# Shaping a minibinder against an Hcp1 family protein

The starting design is an 85-residue minibinder, one strand and three helices, modelled against an Hcp1 family type VI secretion system effector. All structures and binding effects here are computational predictions, not experimental measurements.

Target sequence: MPIYMQLDGVPGDATHETHREWMDIETLHWNVARNMNTQAGSTANREASEPTVSEVVLTKVTDSSSTKLFAEACTGRTGKLCTIHLVTTGNPGDTYVEYKLTNTLVSNYSVDTSGDRPVETIRLNFTKMEVKYIPHDENHSPQSPMIASYDLTTTKAA

Starting binder: GEEVDLTFRPDNPVKMPENVMLSLMHLMPPEDYEIMRPIAPDFKRELREVERREDLTEEERERAVLRLMHEAVRKFRERKRRRNQ

The two are predicted to dock like this:
């Protein structure tokens, strides 16, 4: 499944029909953790704590975005909107997952040239994450999305 | 606490829908989490059934897992509508 990323003001080399000038992403990693407390003497109610959301870590091959990503890692101070799409196999394929990261800064930029091609690893810090799942019907028409979001600065689900 | 690893690799389409569902559950408000909680075990079981299928092409496998996602969302919405009555 292709992965594309748009970081506001940081164009990449993607040529996919609906993601032109996005970044072509190889891997994506983040995690969320939440403590679930079982109330003593109760069989039904479990109280969930506020989640902890990691930074997003992704890998890509070097492209035209690389110099700006390096600059963002060195001197970036203004958070930007970051959008990440997971797209189904096909032509053009369906965007079935969207991550939106609010107030995004590049907290780490690294390059590994030990393999056949340079691979960059980018770590993204943000203040809010929105996860959107977009169901599609048999005709590839998008249906109403399922959305969850979390603001790390206010610790509220939205 | 339970930690959810949301690693996405383009060559592992079966894990992706589980990861998306878990991310939604852990980020949603507690009331919605409680609605989703009984749906998750069946969804995970059905994903394992698809994972075991060796006769599927990669594209067929992708469609099967996305169909399971669609069904999970439909069940969630039906249960939420009933709770709001």
């Amino acid at each position: 499944m292709p992965i594309y990323m748009q970081l506001d003001g940081v164009p990449g080399d993607a040529t996919h029909e609906t993601h032109r000038e996005w970044m072509d992403i190889e891997t994506l990693h983040w995690n969320v953790a939440r403590n679930m407390n079982t109330q003593a003497g109760s069989t039904a109610n479990r109280e969930a704590s506020e989640p902890t959301v990691s930074e997003v870590v992704l890998t890509k091959v070097t492209d035209s975005s690389s110099t700006k990503l390096f600059a963002e890692a060195c001197t970036g101070r203004t958070g930007k909107l970051c959008t990440i799409h997971l797209v189904t196999t096909g032509n053009p394929g369906d965007t079935y997952v969207e991550y939106k990261l609010t107030n995004t800064l590049v907290s780490n930029y690294s390059v590994d040239t030990s393999g056949d091609r340079p691979v960059e690893t980018i770590r993204l810090n943000f203040t809010k994450m929105e996860v959107k799942y977009i169901p599609h019907d048999e005709n590839h028409s998008p249906q109403s999305p399922m959305i969850a979001s979390y603001d790390l600065t206010t610790t509220k689900a939205a | 606490g339970e930690e959810v690893d949301l690693t996405f690799r383009p060559d592992n389409p079966v894990k992706m829908p589980e990861n998306v569902m878990l991310s939604l559950m852990h980020l949603m408000p507690p009331e919605d989490y409680e609605i989703m909680r009984p749906i998750a075990p069946d969804f995970k079981r059905e994903l394992r059934e698809v994972e075991r299928r060796e006769d599927l092409t990669e594209e067929e496998r992708e469609r099967a897992v996305l169909r399971l996602m669609h069904e999970a969302v439909r069940k969630f919405r039906e249960r939420k509508r009933r709770r709001n009555q």

The binder's strand pairs backbone to backbone with the target's L28, W30, V32 and R34. Its first helix lies across the target's sheet, helix 2 reaches target M36 and M146, and helix 3 meets target T89, Y96 and Y133. Every swap is made in the binder and judged against the reference, the best design so far.

## 1. What happens with L27→Q/L66→I?

L27, in helix 1, rests on target V131 and Y150, and L66, in helix 3, on target Y96. The design ranks worse and is dropped. It has no reliable pose, so its contacts are unknown. Polar glutamine may suit the hydrophobic patch poorly, but either swap could be responsible.

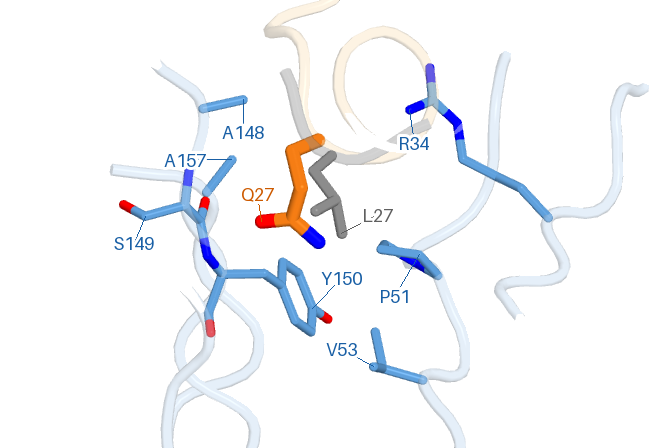
L27→Q overlaid on the earlier pose near target A148, S149 and Y150, with the old side chain gray, the new one orange and target residues blue. In every panel, a dashed line is a polar contact in that particular model; only those that persist from model to model count as bonds in the text.

## 2. How does E3→D/L27→R/Y33→W fare?

E3, on the strand, hydrogen-bonds to target N31 and touches A33. L27 meets target V131 and Y150, and Y33, in helix 2, meets target M36. This is a far poorer predicted binder, again without a dependable pose. Burying arginine's charge could be costly, though the swaps cannot be separated.

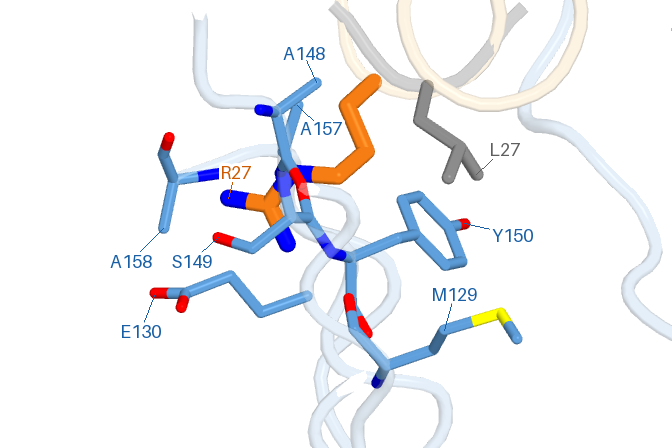
L27→R overlaid on the earlier pose near target M129, A148 and Y150.

## 3. What does P29→T/Y33→F do?

P29 is a loop residue with no lasting target contact, while Y33 leans on target M36. The modelled interaction gets much stronger, and this becomes the reference. F33 keeps that contact, T29 grazes target A157, and binder P10 and M16 gain target I3. Shedding a hydroxyl beside methionine may help, as may freeing the loop from proline, but neither is tested alone.

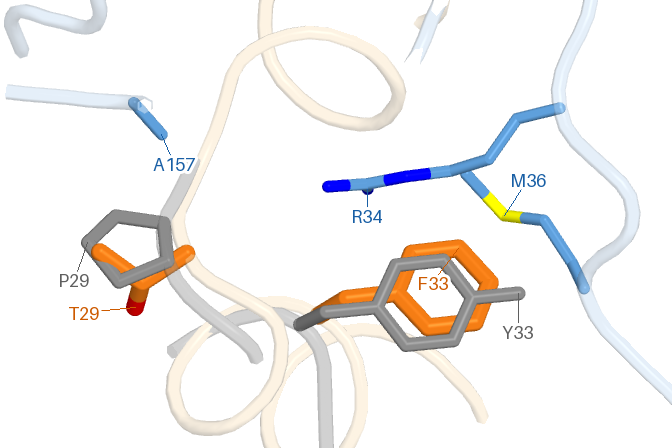
P29→T/Y33→F with target R34, M36 and A157.

## 4. Does F43→V matter?

F43, in helix 2, makes no consistent contact with the target. The swap is predicted to impair binding and is not kept. V43 makes none either, but binder S23 loses its hydrogen bond to target Y99, and binder L27 leaves target M129. The large ring may support the binder's own fold, positioning helix 1 indirectly.

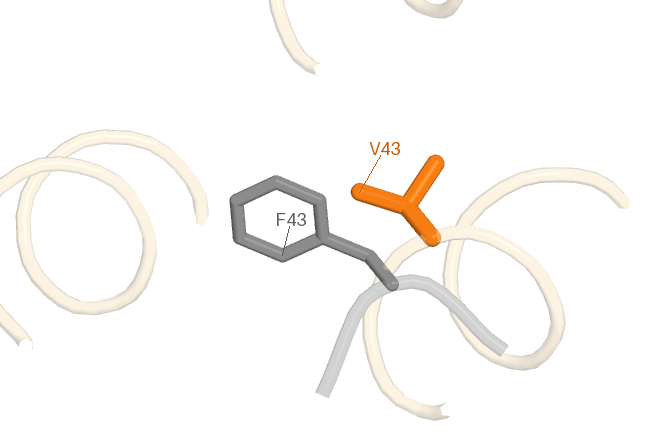
F43→V, with no target residue close enough to draw.

## 5. What comes of H26→M/R77→Y?

H26, in helix 1, touches target V32 and M36. R77, in helix 3, hydrogen-bonds to the backbone of target S144 and P145. The pair ranks worse, so the reference stands. M26 lies along target V32, A33 and R34, while Y77 bonds to P145 but loses S144. Arginine may fit that loop's backbone better, though its role is not isolated.

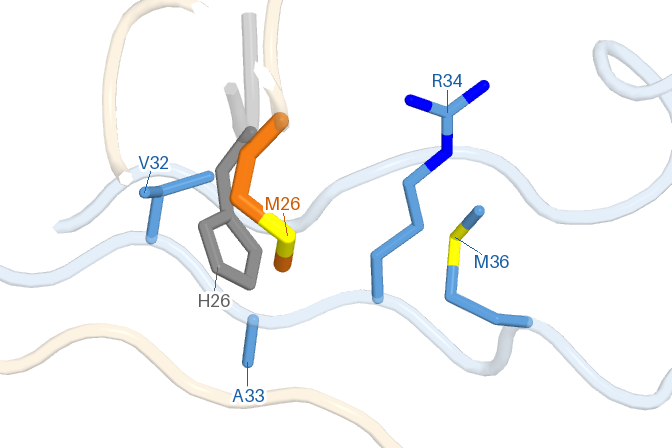
H26→M with target V32, A33, R34 and M36.

## 6. How does the strand respond to L6→W?

L6 pairs with the backbone of target W30 and sits against its ring. The design is a much poorer predicted binder and is discarded. W6 still touches that ring, but its backbone pairing is gone, as is that of binder E2 with target R34. The bulky indole probably pushes the strands apart.

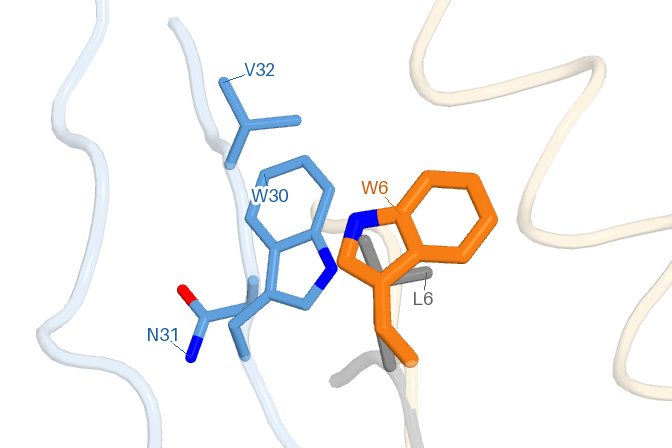
L6→W with target W30, N31 and V32.

## 7. What about L27→N?

In this reference, L27 nestles against target W30 and M129. Predicted binding is greatly impaired, and leucine stays. No trustworthy pose emerges. Asparagine is close to leucine in size, which suggests that this site needs a nonpolar side chain, consistent with the glutamine and arginine designs.

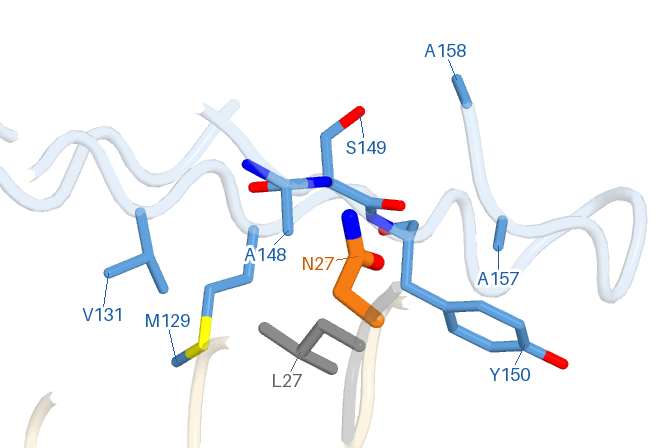
L27→N overlaid on the earlier pose near target M129, V131 and Y150.

## 8. Where does H26→M/H70→N lead?

H26 contacts target V32 and M36, and H70, in helix 3, contacts target P135. The design ranks far worse and is set aside. M26 meets target V32 and R34, and N70 hydrogen-bonds to target Y133 and the H136 backbone. However, the binder shifts, and its strand unpairs from target V32 and R34. That loss probably outweighs the new bonds.

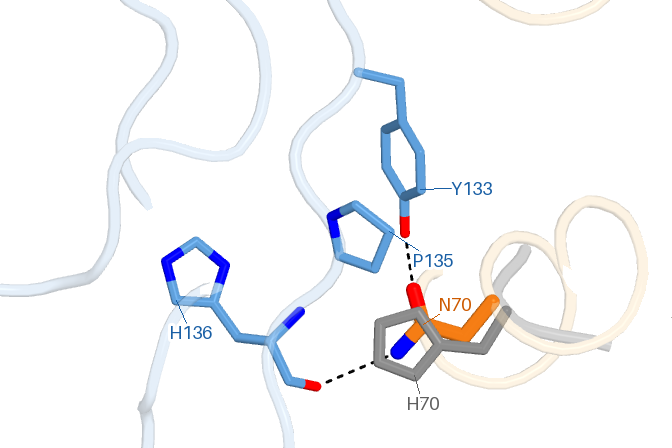
H70→N with target Y133, P135 and H136.

## 9. What is the effect of P17→M?

P17, in helix 1, only brushes target M1 and Y96. The result is a far better predicted binder and the new reference. M17 now packs against Y96. Its long, flexible side chain probably covers aromatic surface that proline could scarcely reach, and removing proline may also favor the helix.

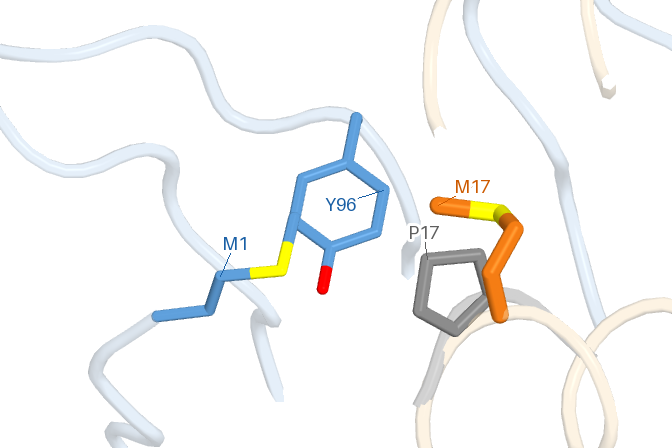
P17→M with target M1 and Y96.

## 10. What follows from L6→Q?

L6 meets target W30 through both backbone and side chain. The modelled interaction gets weaker, so the swap is left behind. Q6 preserves both contacts, but binder E2 unpairs from target R34. Together with the tryptophan result, this suggests that the site favors a nonpolar side chain of moderate size.

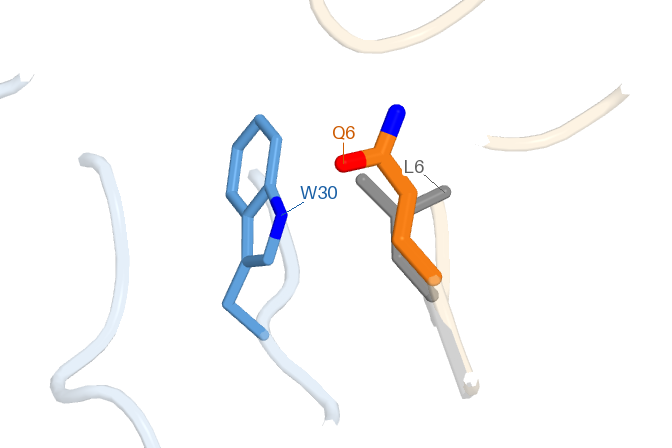
L6→Q with target W30.

## 11. How does E3→A/V4→Y/H26→M compare?

E3 touches target N31 and A33, V4 pairs with the backbone of target V32, and H26 lies against target V32 and R34. This combination is predicted to improve binding and takes over as the reference. A3 retains the A33 contact and Y4 the pairing, while the backbones of binder M25, M26 and M28 hydrogen-bond to target R34. That tighter hold may explain the gain. No single swap earns the credit, and H26→M ranked worse with its earlier partners.

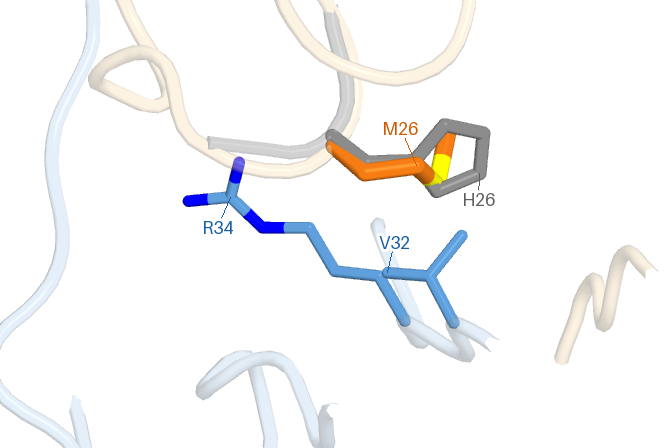
H26→M with target V32 and R34.

## 12. What does Y4→V/M26→F/H70→N bring?

Y4 pairs with target V32, M26 contacts target V32 and R34, and H70 skims target Y133 and P135. The ranking is about the same, and the reference holds. V4 keeps the pairing, F26 keeps the packing without the backbone bond to R34, and N70 hydrogen-bonds to Y133. Gains and losses may cancel. H70→N, part of design 8, is therefore not always costly.

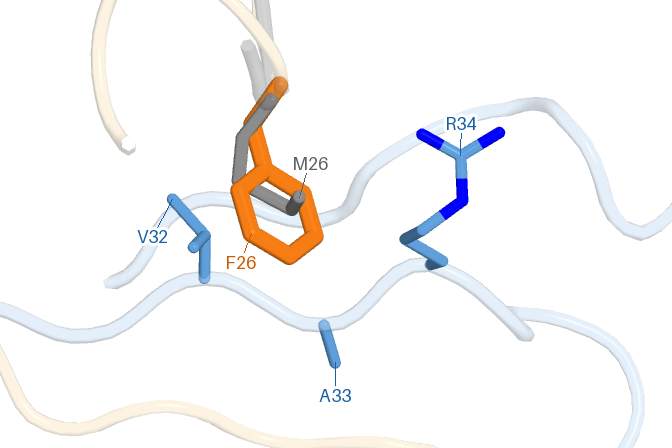
M26→F with target V32, A33 and R34.

## 13. How does L6→S/L66→I perform?

L6 now reaches target W30 and V32, and L66 covers target M1 and Y96. The modelled interaction gets far weaker, and neither swap is kept. S6 retains the backbone pairing and adds a bond to target H29, but loses leucine's packing. I66 trades target Y96 for T88. Lost hydrophobic cover at position 6 fits the earlier results, although isoleucine may contribute.

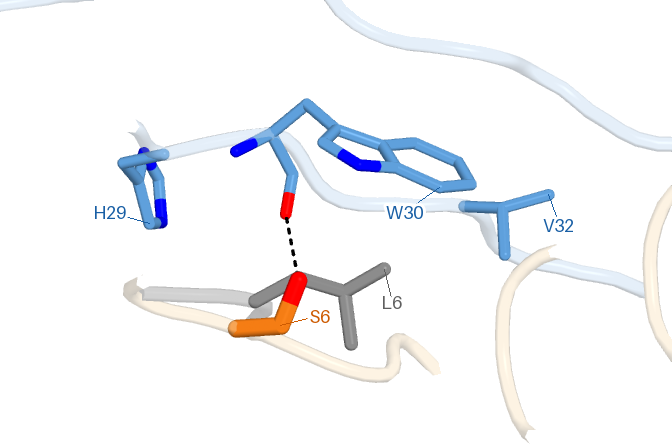
L6→S with target H29, W30 and V32.

## 14. What results from Y4→M/F8→I/M26→Y?

Y4 pairs with target V32, and M26 meets target V32 and R34. F8 pairs with target L28 and sits among its side chain, W30, L86 and Y99. This design ranks much worse and is dropped. M4 stays paired, I8 keeps phenylalanine's partners and adds target I3, and Y26 loses the backbone bond to R34. The contacts hardly explain so large a decline, though isoleucine may fill the pocket less fully.

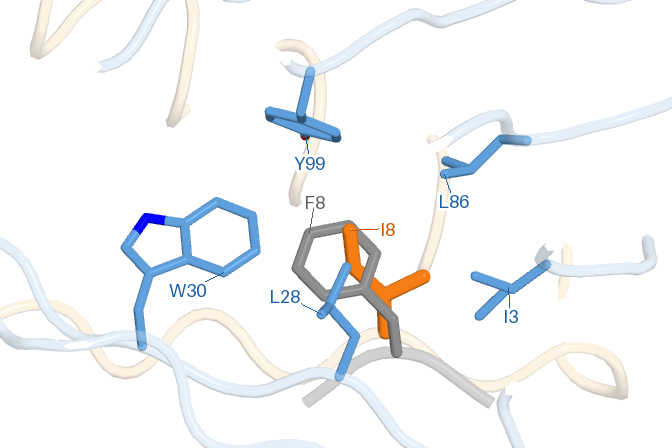
F8→I with target I3, L28, W30, L86 and Y99.

## 15. Does P30→E make a difference?

P30, in helix 2, makes only glancing contact with target R34. Predicted binding is essentially unchanged, so proline remains. E30 touches target M36 but forms no salt bridge with the nearby arginines, which may be why its charge brings no benefit.

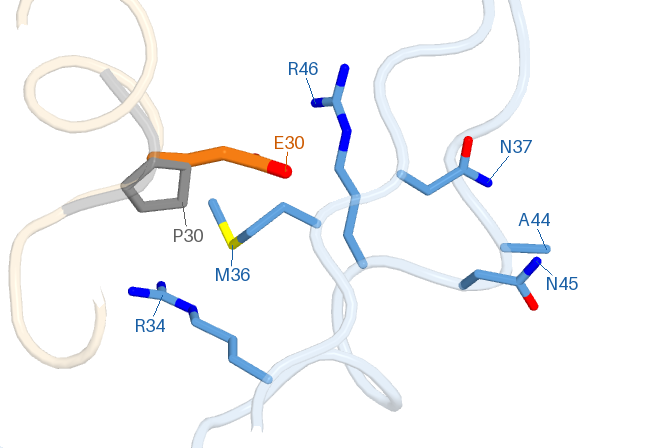
P30→E with target R34, M36 and R46.

## 16. How does F33→I/E62→Q turn out?

F33 rests on target M36. E62, in helix 3, touches target M1 and T88 and hydrogen-bonds to T89. The design ranks about level with the reference and does not replace it. I33 contacts target R34 and M36, and Q62 preserves the bonds to T89. This suggests that hydrogen bonding matters more than charge at position 62.

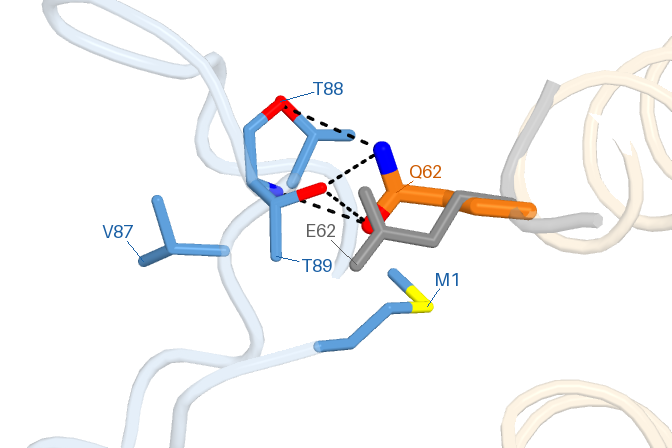
E62→Q with target M1, T88 and T89.

## What does this target want from a binder?

The best overall is design 11, which carries E3→A/V4→Y/P17→M/H26→M/P29→T/Y33→F. It ranks far better than the start and has a confidently predicted interface.

Final binder: GEAYDLTFRPDNPVKMMENVMLSLMMLMTPEDFEIMRPIAPDFKRELREVERREDLTEEERERAVLRLMHEAVRKFRERKRRRNQ

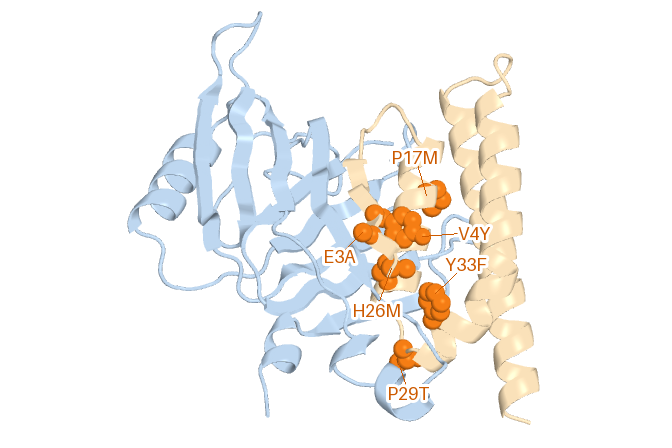
The final complex, with the target pale blue, the binder pale orange and side chains that differ from the start as orange spheres.

The predictions favor a strand that stays paired from target L28 to R34, with leucine at binder position 6 against target W30. Binder F8 fills the neighboring pocket and seems worth keeping, though it was never swapped alone. In helix 1, they favor methionine at 17 against target Y96 and leucine at 27 near target M129. The best design also offers backbone hydrogen bonds to target R34, a hydrophobic residue at 33 for target M36, and hydrogen-bonding side chains at 62 and 77 for the target's loops.

The predictions argue against polar or charged residues at binder position 27, polar or oversized ones at 6, and shrinking binder F43, even though it lies away from the interface. Added hydrogen bonds do not appear to compensate for lost strand pairing or hydrophobic packing.